# Fitting an antibody Fv to a carboxypeptidase regulatory-like domain

The binder covered a patch of strands and loops on a carboxypeptidase regulatory-like domain-containing protein from Actinomycetes. This surface offered a hydrophobic stretch, an exposed arginine and a loop with backbone groups free for hydrogen bonding.

Target: MRLDPGAHVHGTVRNRAGHPVDDARVTLLDAAGNTVATTVTDAHGAYAFNDLDTGDYTVIASGYAPQAVPLRVSGEGEKDADMNLGH

Starting Fv: VH: QVQLQQSGAELVKPGASVKLSCKASGYTSPVPFDNWVRQRPEQGLEWIGWIFTINGKIQYNEKFKGKATLTTDTSSSTAYMQLSRLTSEDSAVYFCARWDFPDENMYWGQGTLVTVSA VL: DIVMTQSPATLSVTPGDRVSLSCRASQSIKNLLHWYQQKSHESPRLLIKYASELVSGIPSRFSGSGSGSDFTLSINSVEPEDVGVYYCQNNNRVPRTFGAGTKLELK

Backbone model:
Amino acid sequence: MRLDPGAHVHGTVRNRAGHPVDDARVTLLDAAGNTVATTVTDAHGAYAFNDLDTGDYTVIASGYAPQAVPLRVSGEGEKDADMNLGH
Amino acid sequence: QVQLQQSGAELVKPGASVKLSCKASGYTSPVPFDNWVRQRPEQGLEWIGWIFTINGKIQYNEKFKGKATLTTDTSSSTAYMQLSRLTSEDSAVYFCARWDFPDENMYWGQGTLVTVSA
Amino acid sequence: DIVMTQSPATLSVTPGDRVSLSCRASQSIKNLLHWYQQKSHESPRLLIKYASELVSGIPSRFSGSGSGSDFTLSINSVEPEDVGVYYCQNNNRVPRTFGAGTKLELK
């Protein structure tokens, strides 16, 4: 049995100078406060979350001057959630 | 370092309400989660709920809905928990605890003792 | 709610012993488990995050393992200052429940 494919979210975590930040933990919370997934950025600052259900989420990038952004996922397809760690 | 200073002990009668405070000082992230935890004798730690200070979103343990109300004042870096309609079963130490994202650590206040006695 | 079951309830040890504390979740919580230590008359402190990541400043004799629903905190060689109560906490689902704790005491 196969579930319907969900949405995919990708993004890049960058510092204030615009450079990618590697090895940053990225946490995905759903609207109920459950931790849906965590991942770590690669050498290019890239991260991804796959097969997400429709709903409201919060994406949190850890590290120096962390950032949190809201994300609404509706339907299928790819979404970008680029983030900048401050300073 | 993040430091959490909690308000002083409370001795109250059944049916009363109290409002506990938890003031953060030192370096703290812009996106912390402020947790509240109850510790009754012999029952260990119970998660009450949290507030995500950046967007004000609150999650409660269903067990504490109607008992606990969480708020925050970002201008003073203070989190609050109001406990309503207290009974002797509410006598406990109440901790605030902050998850701080830069170092991914949990910082704990010293605890506030609440004693409910007729 | 996810029930976290810790065993044993009490563990009596001699300094130098290798010990293991068990934590079982009633359903999978992936690796989203934290371990805390609470010494007598103190606030808890975080020891291990995400099942196996040692927190900065915590002695290397502590380690964590497991994923899914079965988790272990290990102390390679117990020191007298390790006396206290150890709690695991589900960090996957709301409510973020704790186990009942394992009390570590000296013989």

Numbering is sequential along each chain and follows no antibody scheme. At the start, the heavy chain lay against target L29, I60, P66 and A68, while light CDR3 hydrogen-bonded along target G33 to T35. Heavy E104 and light E53 both formed salt bridges with target R25. Nothing here was measured: the structures were predicted, and each effect on binding was judged from a model's assessment of the interface.

## 1. Heavy 104, light 53, 92 and 96

The first design combined E to N at heavy position 104 with three light replacements: E to I at position 53, N to Y at 92 and R to Q at 96. The predicted effect was strongly negative.

The complex could not be modelled reliably. Both acidic partners of target R25 were gone, as was the arginine that had bonded to target G33 and T35, and any of these losses could have mattered. The starting Fv remained the baseline.

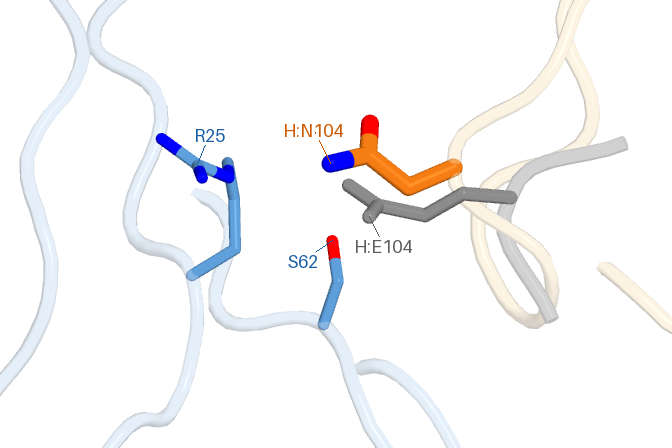
E to N at heavy position 104, with the old side chain gray, the new one orange, and target R25 and S62 blue. These views use one predicted model apiece and draw its polar contacts as dashes; only those that persist from model to model count as bonds in the text.

## 2. Heavy 54, light 92

With I to F at heavy position 54 and N to K at light position 92, the modelled interface improved, and both replacements entered the baseline.

The isoleucine had made no consistent contact, whereas the phenylalanine lay across target T58, A68, V69 and P70, plausibly extending the buried surface. Light K92 kept the backbone pairing with target T35 and added another bond to that residue's backbone. Either could have supplied the gain.

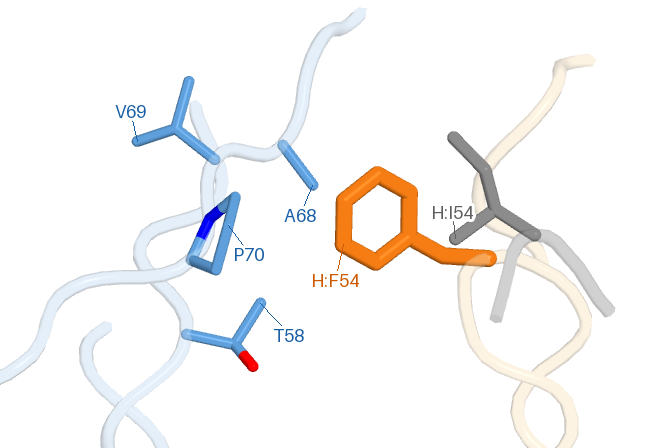
I to F at heavy position 54, with target T58, A68, V69 and P70.

## 3. Heavy 101 and 104

F to V at heavy position 101, together with E to Y at heavy 104, was strongly disfavored by the calculation.

Heavy F101 had covered target I60, S62 and P66 and paired with the backbone of G63; the smaller valine only grazed I60. Tyrosine gave up the salt bridge to target R25 and found no lasting partner. The binder also shifted, and heavy F54 lost target T58 and V69.

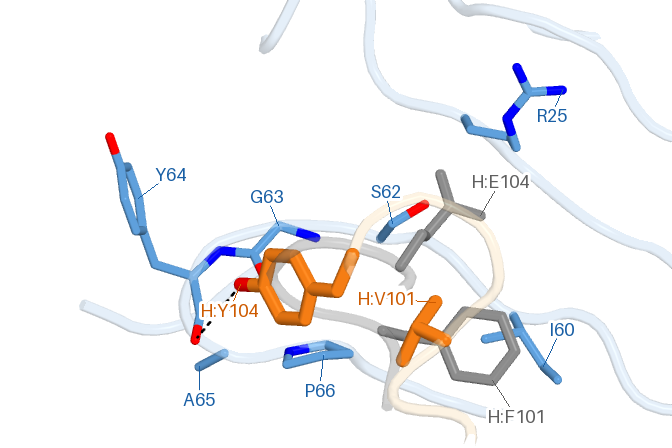
F to V at heavy position 101 and E to Y at 104, with target R25, I60 and S62 to P66.

## 4. Heavy 52 and 104, light 53 and 94

The heavy chain took F to D at position 52 and E to R at 104, and the light chain E to R at position 53 and V to Q at 94. The modelled interface deteriorated sharply.

No dependable binding geometry emerged. Two arginines in place of the acids beside target R25 probably repelled it, and aspartate seemed a poor substitute for a ring resting on target T58 and I60.

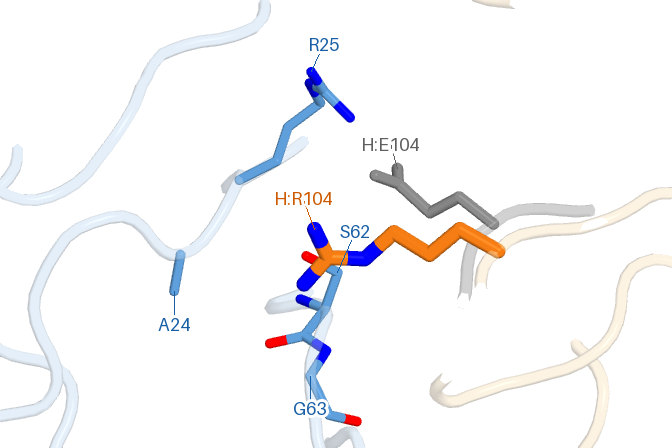
E to R at heavy position 104, laid onto the baseline pose, with target A24, R25, S62 and G63.

## 5. Heavy 31 and 104, light 92 and 96

This design carried V to R at heavy position 31, E to D at heavy 104, K to H at light 92 and R to A at light 96. Its predicted effect was large and negative.

Aspartate still paired with target R25, and histidine kept the bonds to target T35 while reaching V36. The likelier costs lay elsewhere: heavy R31 lost the valine's packing against target P66 to A68, and light A96 could not reproduce the arginine's bonds to target G33 and T35.

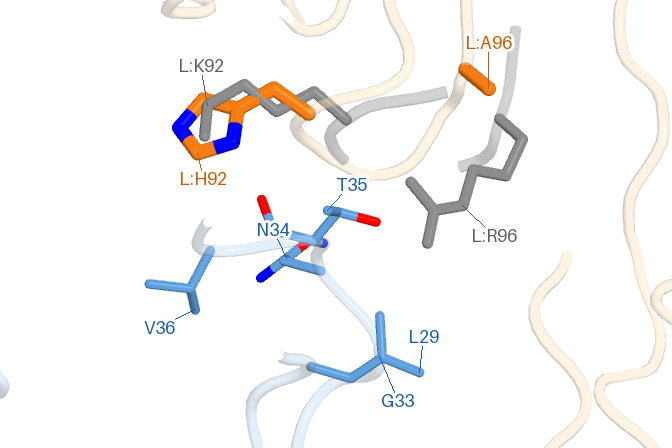
K to H at light position 92 and R to A at 96, with target L29 and G33 to V36.

## 6. Heavy 57, light 94

The calculation disfavored K to Y at heavy position 57 combined with V to H at light position 94.

Tyrosine lost the lysine's hydrogen bond to the backbone of target A31, and heavy Q59 lost its own bond there. Histidine kept the backbone bond to target N34 and gained a bond to A32, but no longer packed against G33. The new bond apparently did not repay these losses.

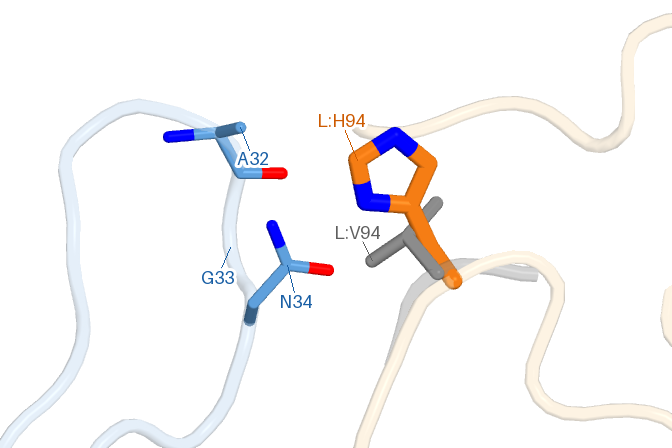
V to H at light position 94, with target A32, G33 and N34.

## 7. Heavy 101, light 32

After F to R at heavy position 101 and L to G at light position 32, the modelled interface deteriorated severely.

The binder could not be placed with confidence. A charge had replaced the ring over target I60 and P66, and glycine had no side chain to set against target T35, so both were plausible causes.

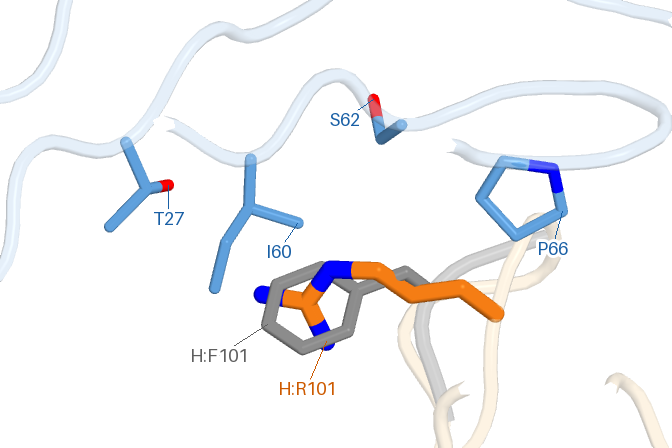
F to R at heavy position 101, laid onto the baseline pose, with target T27, I60, S62 and P66.

## 8. Heavy 102

A single replacement, P to A at heavy position 102, had a positive predicted effect and joined the baseline.

Both residues touched target P66, so the direct contact did not explain the gain. Removing proline's backbone constraint may have let the loop settle: heavy E104 regained a hydrogen bond to target S62, while heavy F101 left that serine. The gain came despite light K49 approaching the like-charged target R25.

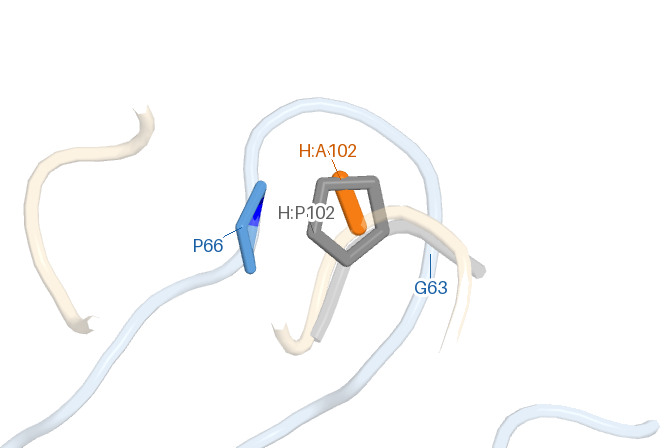
P to A at heavy position 102, with target G63 and P66.

## 9. Heavy 54 and 101

Pairing F to L at heavy position 54 with F to I at heavy 101 was heavily disfavored by the calculation.

Leucine reached only target A68. Isoleucine held target I60 but lost P66 and the backbone bond to G63. Both replacements were hydrophobic, which suggested that a ring's breadth mattered at one or both sites.

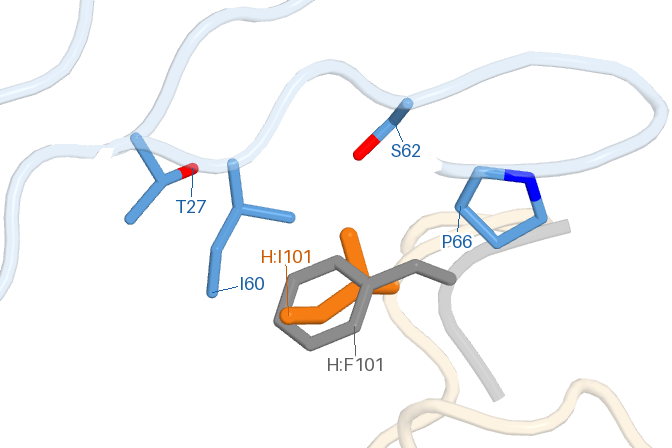
F to I at heavy position 101, with target T27, I60, S62 and P66.

## 10. Heavy 101

Tested alone, F to R at heavy position 101 had a strongly negative predicted effect.

Arginine still lay against target I60 and P66, but the backbone bond to G63 disappeared, and heavy F54 slipped off target V69. Touching the same residues was evidently not enough, perhaps because holding a charge against this nonpolar patch was costly.

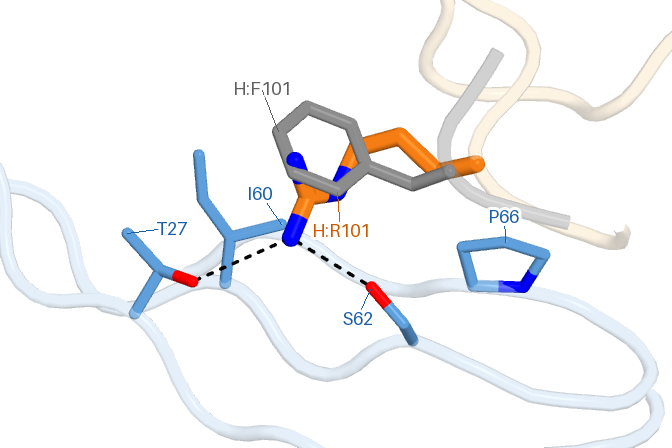
F to R at heavy position 101, with target T27, I60, S62 and P66.

## 11. Heavy 53, 57 and 104, light 31

Three heavy replacements, T to L at position 53, K to L at 57 and E to D at 104, came with N to G at light position 31. The modelled interface improved, and all four were carried into the baseline.

The shorter acid kept the salt bridge to target R25 and the bond to S62. Heavy L53 and light G31 made no persistent contact, and heavy L57 only brushed target A31 to G33, giving up the lysine's hydrogen bond. Elsewhere, heavy F52 gained target L29, and light K92 took over from light K30 in bonding to the backbone of target V36. These mixed changes did not single out a cause.

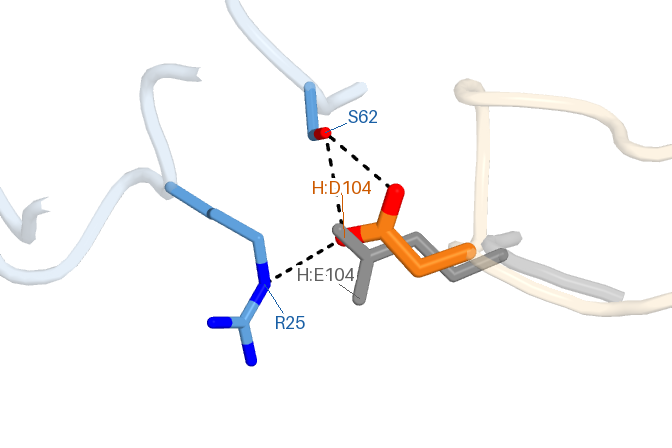
E to D at heavy position 104, with target R25 and S62.

## 12. Heavy 33 and 50

For F to A at heavy position 33 with W to L at heavy 50, the predicted effect was negative.

The rings had rested on target L29 and G33 respectively, and neither smaller residue maintained contact. Heavy F52 also lost target T58 and I60, hinting that these aromatics helped position their neighbour.

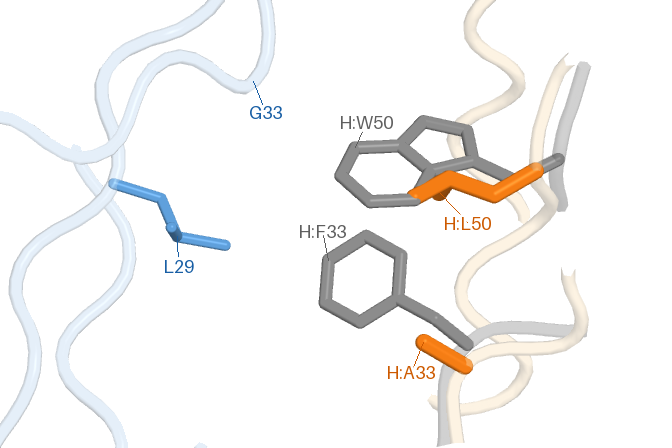
F to A at heavy position 33 and W to L at 50, with target L29 and G33.

## 13. Heavy 28, light 93

T to I at heavy position 28 and R to K at light position 93 left the prediction essentially unchanged, so the baseline stood.

Heavy 28 had no stable contact in either form. Lysine touched target N34 more lightly than arginine had, and heavy S29 left target P66, so those contacts appeared to contribute little.

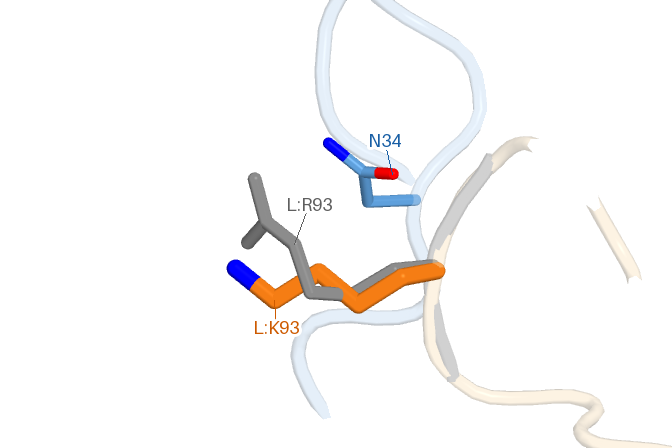
R to K at light position 93, with target N34.

## 14. Heavy 50, 101 and 104, light 93

This design made W to N at heavy position 50, F to Q at heavy 101, D to T at heavy 104 and R to G at light 93. The calculation strongly disfavored it.

Glutamine stayed on target I60 and P66 and bonded to S62, but lost the G63 pairing. Threonine could form no salt bridge with target R25, asparagine lost target G33, and glycine scarcely reached target N34. The added polar bonds seemingly could not offset so much.

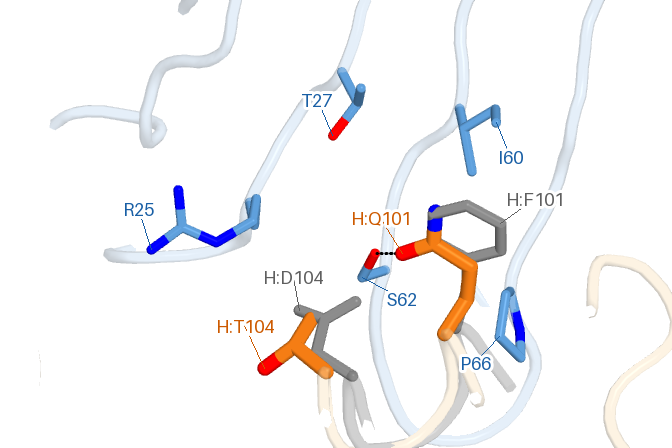
F to Q at heavy position 101 and D to T at 104, with target R25, T27, I60, S62 and P66.

## 15. Light 32

The predicted effect of L to I at light position 32 was about neutral, and the baseline kept leucine.

Isoleucine retained target T35 and added T38. Meanwhile, heavy Y27 lost target Y64 and heavy D104 lost its salt bridge to target R25, so gains and losses may have cancelled.

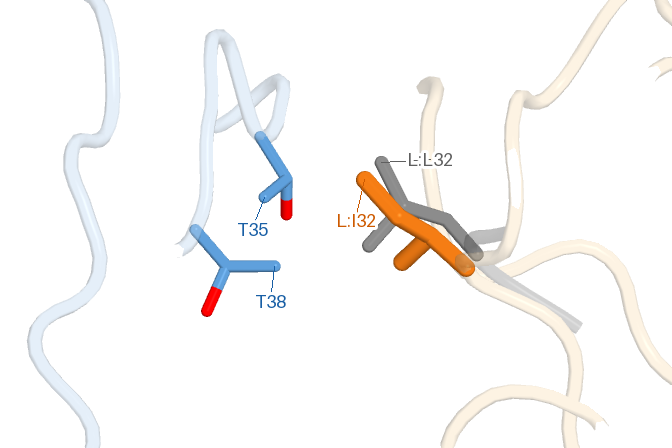
L to I at light position 32, with target T35 and T38.

## What the predictions favored

Design 11 was the best overall, with a confidently modelled interface that was greatly improved over the start. It carried heavy L53, F54, L57, A102 and D104, plus light G31 and K92.

Its sequence: VH: QVQLQQSGAELVKPGASVKLSCKASGYTSPVPFDNWVRQRPEQGLEWIGWIFLFNGLIQYNEKFKGKATLTTDTSSSTAYMQLSRLTSEDSAVYFCARWDFADDNMYWGQGTLVTVSA VL: DIVMTQSPATLSVTPGDRVSLSCRASQSIKGLLHWYQQKSHESPRLLIKYASELVSGIPSRFSGSGSGSDFTLSINSVEPEDVGVYYCQNNKRVPRTFGAGTKLELK

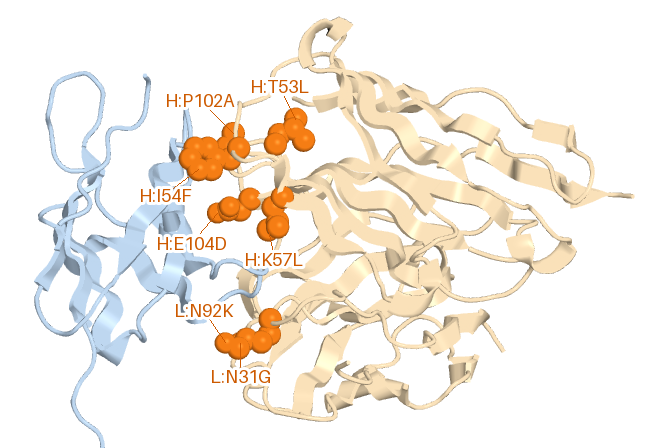
The whole final complex, with the target pale blue, the binder pale orange and side chains that differ from the start as orange spheres.

The predictions favored aromatic cover for the target's hydrophobic stretch. The firmest case was heavy F101 on target I60 and P66, with its backbone paired to G63. Every design replacing it fared far worse, although only arginine was tested alone. Combined replacements also pointed to rings at heavy 33, 50, 52 and 54, and a compact nonpolar residue at heavy 31. At heavy 102, alanine was preferred to proline.

Around target R25, the favored designs kept acids at light 53 and heavy 104. Either E or D served at the latter, though its salt bridge was lost once without an overall penalty. Along target G33 to V36, they kept backbone hydrogen bonds from light 91, 92 and 94, with valine packing at 94 and arginine donating bonds from 96.

The calculations argued against shrinking the aromatic residues, putting charge on the hydrophobic patch, facing target R25 with positive side chains, or trading snug packing for an extra hydrogen bond.